Designing an antibody Fv against a Pseudomonas DUF3077 domain-containing protein

This site poses a problem of mixed chemistry. Its helices display tyrosines and other bulky side chains among acidic and polar ones, so a binder has to cover rings while leaving nearby charges with either a partner or access to water. The target is a DUF3077 domain-containing protein from Pseudomonas, and the sequence may represent one domain of it.

Target: MSIRPLERIADDAVEAVSYGREQTQWLAALAAAIKLDLRHGKGVHAEALAGLSHYLSYDCANYLDCEVERLRKELDAAGGAQ

Starting Fv: VH: QVQLQQSGAELVKPGASVKLSCKASGYILIYRRFYWVKQRPGQGLEWIGEINLSSGYENFNEKFKSKATLTVDKSSSTAYMQLSSLTSEDSAVYYCTRGMAMAYWGQGTLVTVSA VL: DIQMTQSPASLSVSVGETVTITCRASENIRYYFAWYQQKQGKSPQLLVYAADFLADGVPSRFSGSGSGTQYSLKINSLQSEDFGSYYCQHHYRGSATFGGGTKLEIK

A model of the two together, with the target as the first chain:
Amino acid sequence: MSIRPLERIADDAVEAVSYGREQTQWLAALAAAIKLDLRHGKGVHAEALAGLSHYLSYDCANYLDCEVERLRKELDAAGGAQ
Amino acid sequence: QVQLQQSGAELVKPGASVKLSCKASGYILIYRRFYWVKQRPGQGLEWIGEINLSSGYENFNEKFKSKATLTVDKSSSTAYMQLSSLTSEDSAVYYCTRGMAMAYWGQGTLVTVSA
Amino acid sequence: DIQMTQSPASLSVSVGETVTITCRASENIRYYFAWYQQKQGKSPQLLVYAADFLADGVPSRFSGSGSGTQYSLKINSLQSEDFGSYYCQHHYRGSATFGGGTKLEIK
């Protein structure tokens, strides 16, 4: 069992937040695309775009759940070594 | 579209090592992790482990911790898996995948370990 | 380690029949669960994720169900292109374990 330096743990936390920012930007773009397709595209692609949005949301939530749990454990280990 | 291109088939001797590659293209920034899966001929799928392209963090199925080493090259969006101390039990097709529910699969790399 | 017990190991059935494949997890994995189809000589393909959500392009004759520790894949009115192998998988708490697989063959 190795305890990672606090700087590395913090870097990973910032990366996780940056990932969350990027994923919400993608999801906003997908929502906009669905809206445009329904208004101007006769809804030809709306179901596929919604499916992609659902998968990305599921994947993002799962990824962030894992990162939160991992980083919490690493922070506890690092703080316990005071 | 996300595409995963894996390196070509390998024929290697027992006791040697082999390094497999998996290059992602398309919407690569959506997904942070590469996963690796083993399938022996006529058998099921075994999860080997994962590596995070951004942080380099590795997580392994305990069975493969001493067998596999995972690395990444961020600039080329390429993941690597090195298999060491090869035996006939390591003869298999190895897949790289992306997504936690693995929506994207490479074509597989056949590794044959033969005396 | 979370164990995934998939049954049956094989099925011999005719086109048009309805098939149910089951998977049991050794502990609660919530909805972090997926089904895959693998045709001979090809890479696996995602069929169902989040226990009951069909992946893009998957026919509606496939359906997933379950929660907690018990999950099922149902194929209504089996088609000739549905023969092959099926695998369940959890991806809970930073690991990913596959069930042993179900080979679906023509009777």
């Amino acid at each position: 069992m190795s305890i990672r330096p606090l700087e590395r743990i913090a870097d990973d936390a910032v990366e996780a937040v940056s990932y969350g920012r990027e994923q919400t930007q993608w999801l906003a773009a997908l929502a906009a695309a669905i809206k445009l397709d329904l208004r101007h595209g006769k809804g030809v692609h709306a179901e596929a775009l919604a499916g992609l949005s659902h998968y990305l949301s599921y994947d993002c939530a799962n990824y962030l759940d894992c990162e939160v749990e991992r980083l919490r454990k690493e922070l506890d280990a690092a703080g316990g070594a005071q | 579209q996300v595409q995963l291109q894996q390196s070509g088939a390998e024929l290697v001797k027992p006791g040697a090592s082999v390094k497999l590659s998996c290059k992602a293209s398309g919407y690569i920034l959506i997904y942070r992790r590469f996963y690796w899966v083993k399938q022996r001929p006529g058998q099921g799928l075994e999860w080997i482990g994962e590596i995070n392209l951004s942080s380099g963090y590795e997580n392994f199925n305990e069975k493969f911790k001493s067998k596999a080493t995972l690395t990444v090259d961020k600039s080329s969006s390429t993941a690597y898996m090195q298999l060491s101390s090869l035996t006939s039990e390591d003869s298999a097709v190895y897949y790289c995948t992306r997504g936690m529910a693995m929506a994207y699969w490479g074509q597989g790399t056949l590794v044959t370990v033969s005396a | 380690d979370i164990q995934m017990t998939q049954s049956p190991a094989s099925l011999s059935v005719s086109v048009g029949e309805t098939v149910t494949i089951t998977c049991r997890a050794s502990e609660n994995i919530r909805y972090y669960f997926a089904w895959y189809q693998q045709k001979q000589g090809k890479s696996p393909q995602l069929l169902v994720y989040a226990a009951d959500f069909l992946a893009d392009g998957v026919p509606s004759r496939f359906s997933g169900s379950g929660s907690g520790t018990q999950y099922s894949l149902k194929i209504n009115s089996l088609q000739s292109e549905d023969f092959g192998s099926y695998y369940c998988q959890h991806h809970y708490r930073g690991s990913a374990t596959f069930g042993g697989g179900t080979k679906l063959e023509i009777k």

All structures and changes in binding described here are computed predictions, and none has been checked by measurement. Binder residues carry H: for the heavy chain or L: for the light chain, numbered sequentially along each, while residues without a prefix belong to the target. Each candidate is compared with the parent sequence, the best design up to that point.

1. The mutations are Y to T at position H:57, M to R at H:100 and A to Y at H:101. This candidate is predicted to bind much more weakly than the starting design. In the parent, H:Y57 rests against R70, H:M100 touches N62, and the backbones of H:M100 and H:A101 hydrogen-bond to D59 and Y55. Larger side chains may crowd this part of CDR-H3, but the candidate has no reliable modelled pose and no single mutation can be blamed.

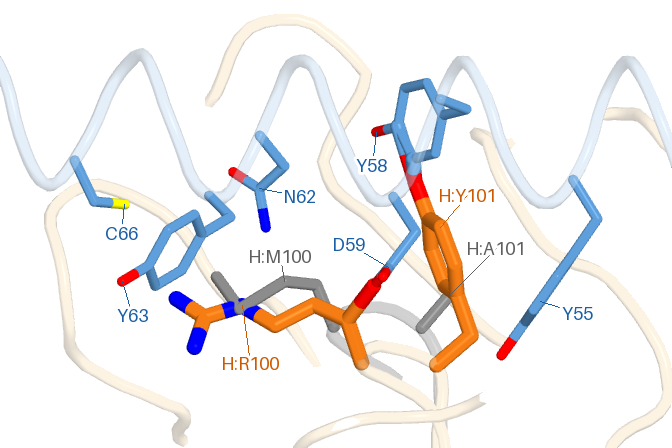
M to R at H:100 and A to Y at H:101 near Y55, Y58, D59 and N62, with old side chains gray, new ones orange and target residues blue. Dashes in these pictures mark polar contacts in a single prediction; the description keeps to bonds found in a majority of the models.

2. Changing R to Q at position L:93 leaves predicted affinity about the same. The CDR-L3 arginine forms a salt bridge with E69, whereas glutamine only grazes C66 and E69, and L:Y31 also loses contact with Y58. The salt bridge appears to add little, perhaps because water competes for both charges. The parent sequence stays.

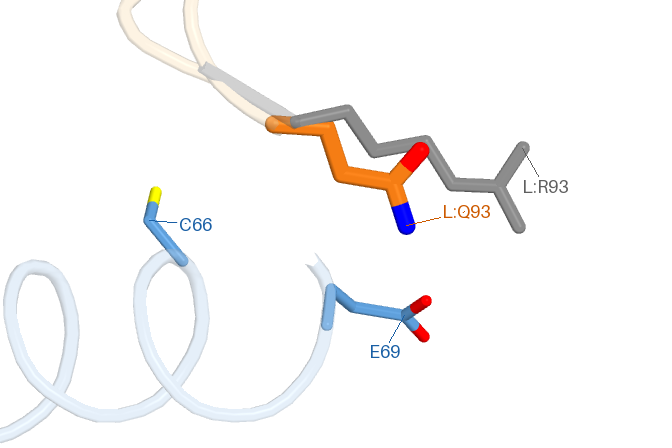
R to Q at L:93, with C66 and E69.

3. Together, R to E at position H:33, N to K at H:52 and Y to K at L:49 are predicted to diminish binding sharply. The parent pairs H:R33 with E67 and hydrogen-bonds H:N52 to Y63, while the framework residue L:Y49 lies against H54, Y55 and Y58. Placing an acid near E67 and removing that ring are both plausible costs, though the mutations are not separated and the candidate cannot be placed with confidence.

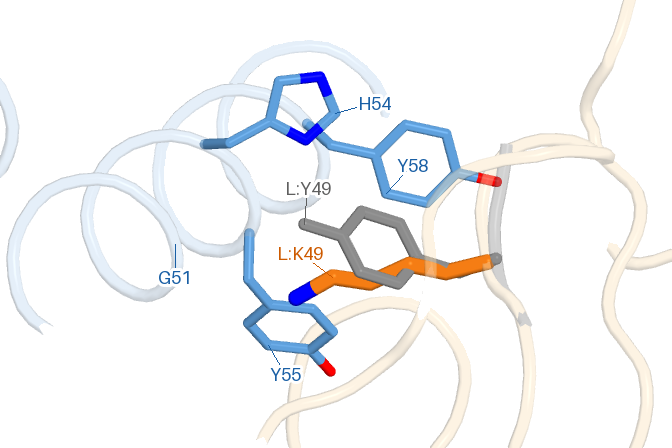
Y to K at L:49, laid onto the parent's pose beside G51, H54, Y55 and Y58.

4. With Y to G at position H:31, predicted affinity is essentially unchanged. The CDR-H1 tyrosine covers Y55, L56 and D59, whereas glycine makes a backbone hydrogen bond to Y19. H:L29 takes over the contacts of H:I30 with Q23 and W26 and also reaches L56, suggesting that the loop shifts to compensate. The mutation is not retained.

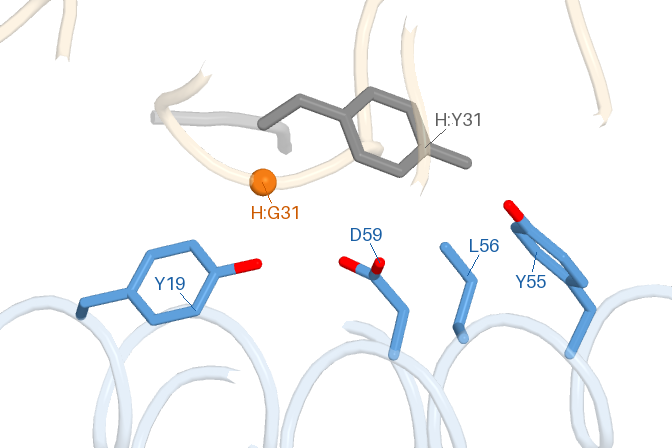
Y to G at H:31, with Y19, Y55, L56 and D59.

5. The candidate with N to D at position H:52 is predicted to bind more tightly. This CDR-H2 residue keeps its hydrogen bond to Y63 and now also packs against it. Elsewhere, H:M100 settles against D59, H:Y104 meets Y55 and L:Y92 hydrogen-bonds to D65, while L:H91 lets go of Y58 and N62. A carboxylate is a good acceptor for a tyrosine hydroxyl, which may outweigh its closeness to the like charge of E67. This becomes the parent sequence.

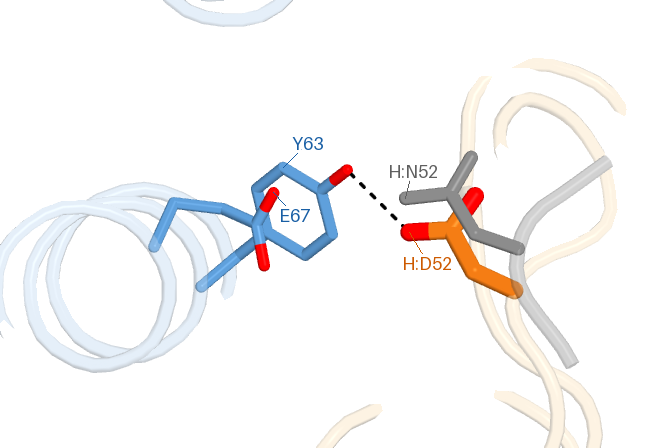
N to D at H:52, with Y63 and E67.

6. On the new parent, Y to L at position L:32 makes predicted affinity decrease steeply. The CDR-L1 tyrosine lies against N62, but leucine contacts Y58 instead. The contacts of H:Y104 with Y55, L:Y92 with D65 and L:R93 with C66 also disappear. A long ring with a polar tip seems to suit this spot and may help seat the neighbouring loops.

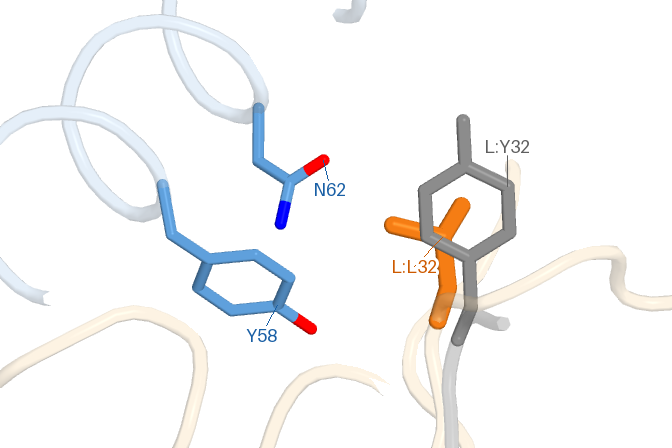
Y to L at L:32, with Y58 and N62.

7. A candidate combining S to T at position H:54, Y to L at L:32 and R to I at L:93 is predicted to bind far more weakly. In the parent, H:S54 only brushes E15, L:Y32 meets N62, and L:R93 forms salt bridges with D65 and E69. No dependable pose emerges for the candidate. The leucine is costly alone and could account for the result, so little is learned about the other mutations.

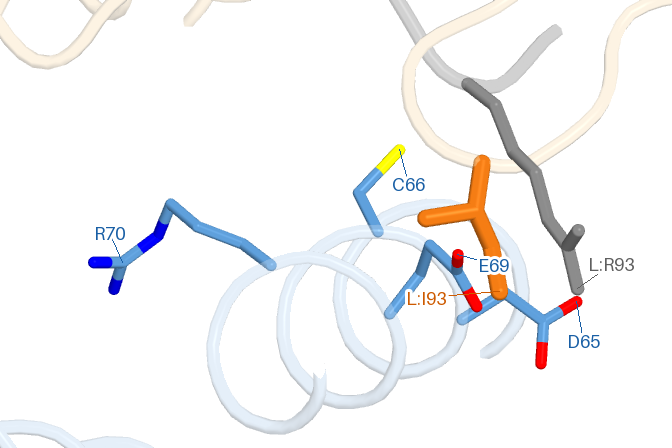
R to I at L:93, with D65, C66, E69 and R70.

8. Replacing A with W at position H:103 has little effect on predicted binding. Both residues pack against Y55, but tryptophan lacks the backbone hydrogen bond that alanine makes to it, and H:D52 no longer packs on Y63. This CDR-H3 position evidently has room for a large ring, with no net benefit. Alanine stays.

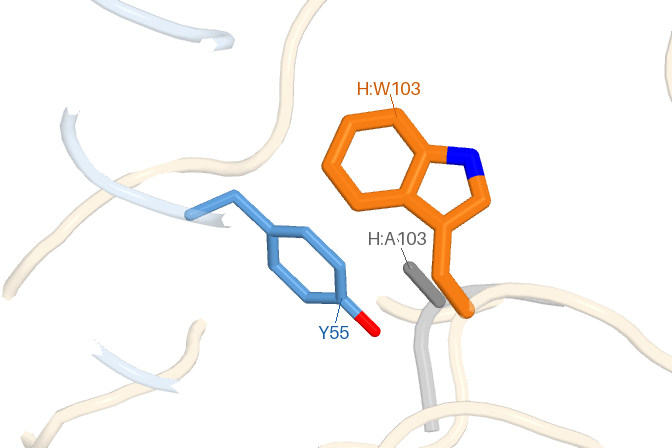
A to W at H:103, with Y55.

9. The mutations I to T at position H:30, S to Q at H:55 and G to W at H:99 give a large decrease in predicted affinity. Threonine loses the isoleucine's hold on Q23, W26 and L56, and glutamine, like serine, hardly reaches the target. Tryptophan covers Y55, L56 and D59, while H:Y31 loses L56 and D59. The new ring may displace existing packing more than it adds any, although its effect is not isolated.

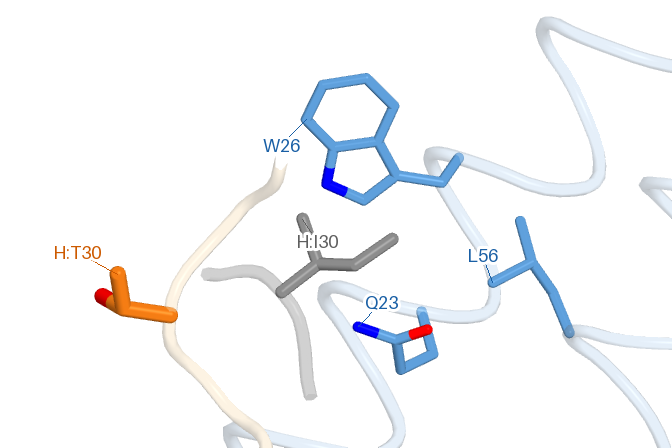
I to T at H:30, with Q23, W26 and L56.

10. Combining A to E at position H:103, Y to M at L:49 and A to T at L:50 is predicted to diminish binding greatly. Glutamate gives up the alanine's contacts with Y55 and sits near the like charge of D59. Methionine still touches H54, Y55 and Y58 but lacks the tyrosine's hydrogen bonds, while threonine keeps Y58 and adds a hydrogen bond to H54. CDR-H1 also loses contacts. Repulsion and the missing tyrosine are both possible causes.

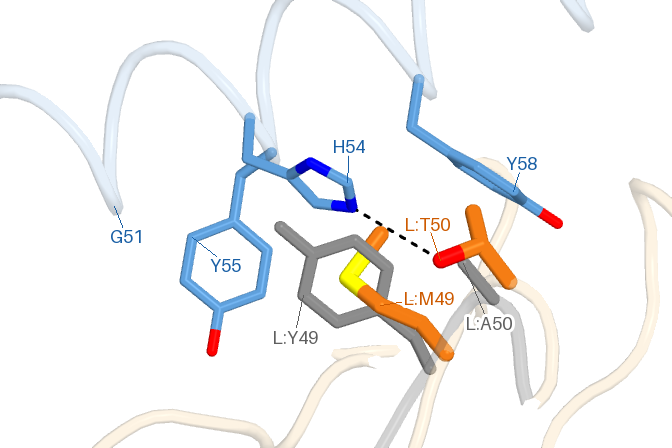
Y to M at L:49 and A to T at L:50, with G51, H54, Y55 and Y58.

11. With Y to W at position H:57, the candidate is predicted to bind about as tightly as the parent. Either CDR-H2 ring rests against R70. Aromatic faces pair well with arginine, and the larger one apparently offers nothing extra, so tyrosine remains.

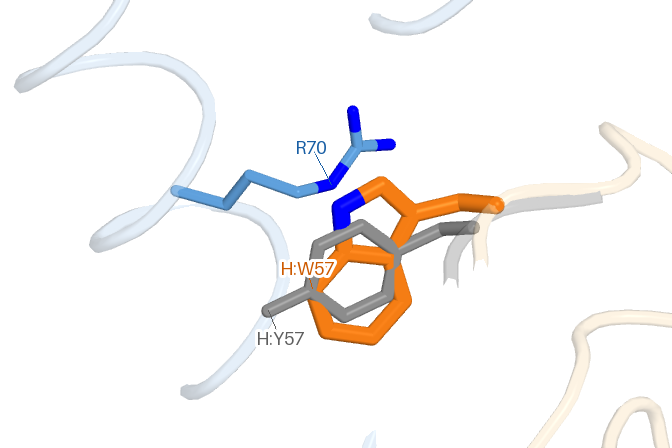
Y to W at H:57, with R70.

12. Predicted affinity decreases with F to I at position L:53. Both side chains touch H54 from CDR-L2, but H:Y104 loses its contact with Y55. A flat ring probably fits against the histidine better than a branched aliphatic group does, though the contacts alone do not establish this.

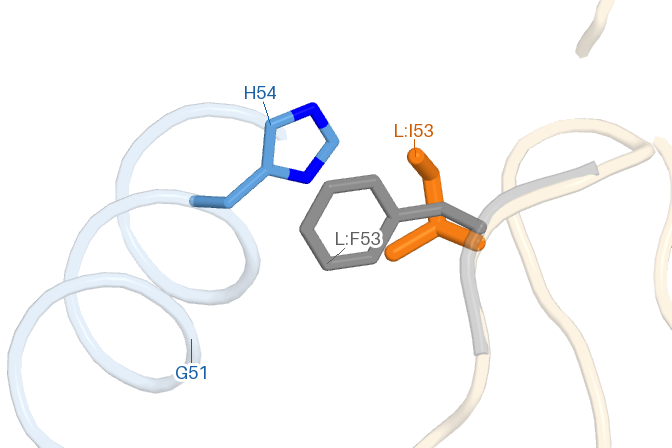
F to I at L:53, with G51 and H54.

13. Together, M to A at position H:100, F to Y at L:53 and H to N at L:91 are predicted to boost binding. Alanine keeps the methionine's contacts with D59 and N62 and adds Y58, and tyrosine preserves a ring against H54. Asparagine makes a backbone hydrogen bond to N62, where the parent's histidine has no stable contact. H:R32 gains a hydrogen bond to Y63, while L:Y92 loses D65 and L:R93 loses C66. Smaller side chains may let the CDR3 loops sit closer, but the credit belongs to the set, which is carried forward as the parent sequence.

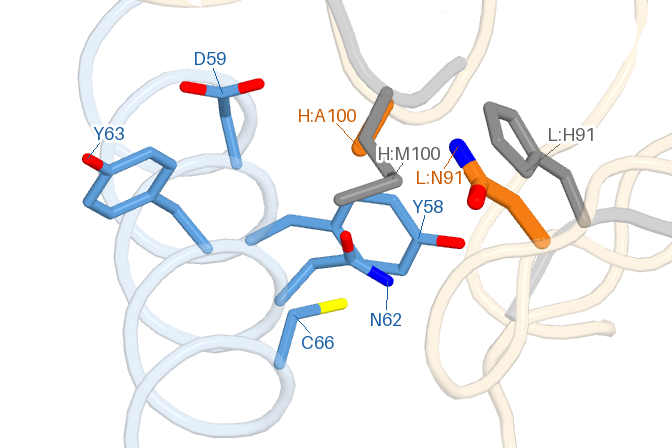
M to A at H:100 and H to N at L:91, with Y58, D59, N62, Y63 and C66.

14. Changing R to K at position L:93 leaves predicted affinity roughly level. Lysine keeps the positive charge but makes no lasting contact, so the salt bridge to E69 is lost. As with glutamine, this suggests that the pairing is dispensable. The parent keeps its arginine.

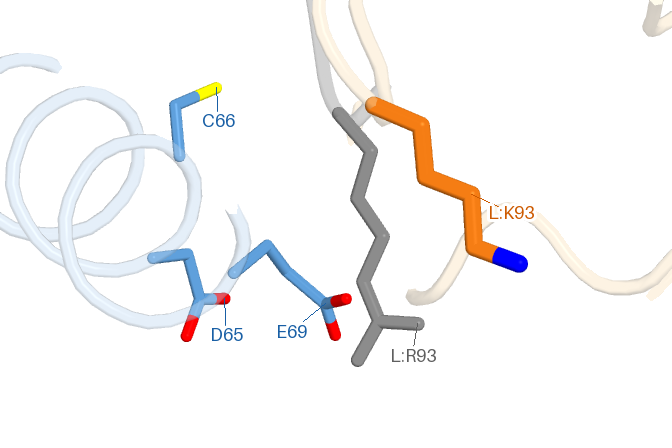
R to K at L:93, with D65, C66 and E69.

15. The mutation Y to F at position H:31 is predicted to make little difference to binding. Phenylalanine retains the packing on Y55 and D59 and also touches L56. The hydroxyl appears unnecessary, consistent with the earlier tolerance of glycine here. The parent is unchanged.

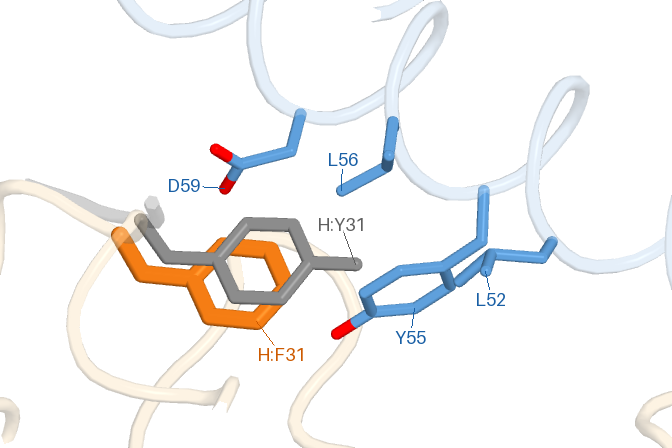
Y to F at H:31, with L52, Y55, L56 and D59.

16. A candidate with I to N at position H:30 has about the same predicted affinity as the parent. Asparagine stays against W26, loses L56 and trades a backbone hydrogen bond to Q23 for one to Y19. CDR-H1 again seems able to find alternative contacts, and the mutation is not adopted.

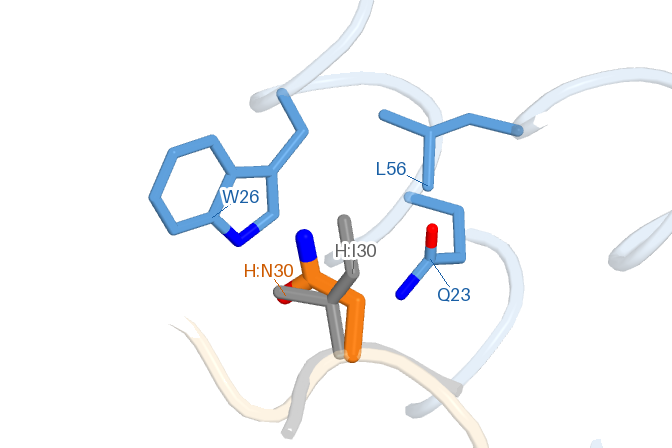
I to N at H:30, with Q23, W26 and L56.

17. With Y to R at position L:31, Y to H at L:32 and Y to V at L:49, the candidate is predicted to bind much more weakly. Arginine scarcely reaches Y58, which the tyrosine packs against. Histidine only skims Y58, A61 and N62 and loses the hydrogen bond to D65. Valine keeps some packing on Y55 and Y58 but loses H54 and the tyrosine's hydrogen bonds. New contacts elsewhere, including a salt bridge from H:R33 to D59, apparently cannot offset the combined loss of these rings.

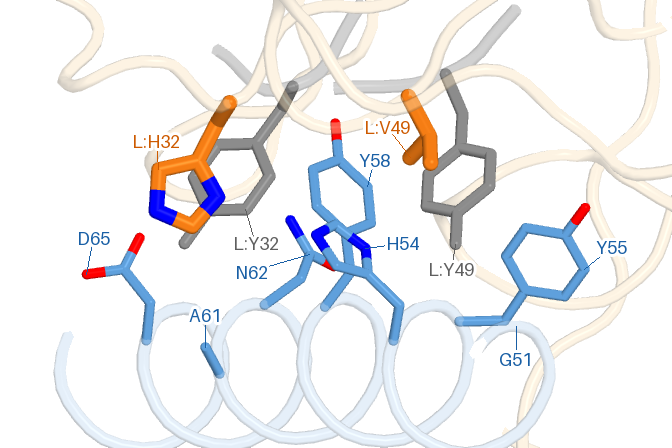
Y to V at L:49 and Y to H at L:32, with H54, Y55, Y58, N62 and D65.

The best design overall is candidate 13, which carries H:D52, H:A100, L:Y53 and L:N91. It is predicted to bind more tightly than the starting design, and its modelled interface is of moderate confidence.

Final Fv: VH: QVQLQQSGAELVKPGASVKLSCKASGYILIYRRFYWVKQRPGQGLEWIGEIDLSSGYENFNEKFKSKATLTVDKSSSTAYMQLSSLTSEDSAVYYCTRGAAMAYWGQGTLVTVSA VL: DIQMTQSPASLSVSVGETVTITCRASENIRYYFAWYQQKQGKSPQLLVYAADYLADGVPSRFSGSGSGTQYSLKINSLQSEDFGSYYCQHNYRGSATFGGGTKLEIK

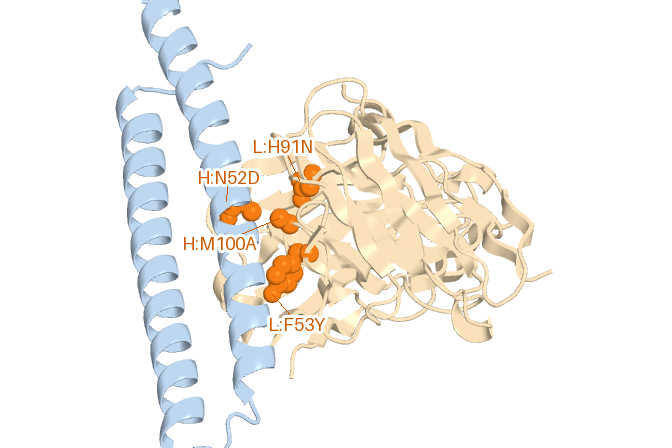
The final complex, with the target pale blue, the binder pale orange and side chains that differ from the start as orange spheres.

The predictions favor a binder that covers H54, Y55, Y58 and N62 with light-chain aromatic residues. The clearest single-mutation evidence supports tyrosine at L:32 and a ring at L:53, where aliphatic replacements lower predicted affinity. Tyrosine at L:49 also looks worth keeping, although every replacement comes with other mutations. Aspartate is favored over asparagine at H:52, facing Y63. Alanine at H:100 and asparagine at L:91, whose backbones bond to D59 and N62, are supported as a set with L:Y53.

Other positions allow more freedom in the models. H:30, H:31 and L:93 tolerate chemically different residues, H:57 accepts either tyrosine or tryptophan against R70, and H:103 accepts alanine or tryptophan against Y55. Neither extra ring size nor the salt bridge to E69 brings a clear predicted gain. The predictions argue most strongly against removing the light-chain rings. More tentatively, since these mutations appear only in combinations, they discourage added bulk at H:99 to H:101 and acids at H:33 or H:103, near E67 and D59.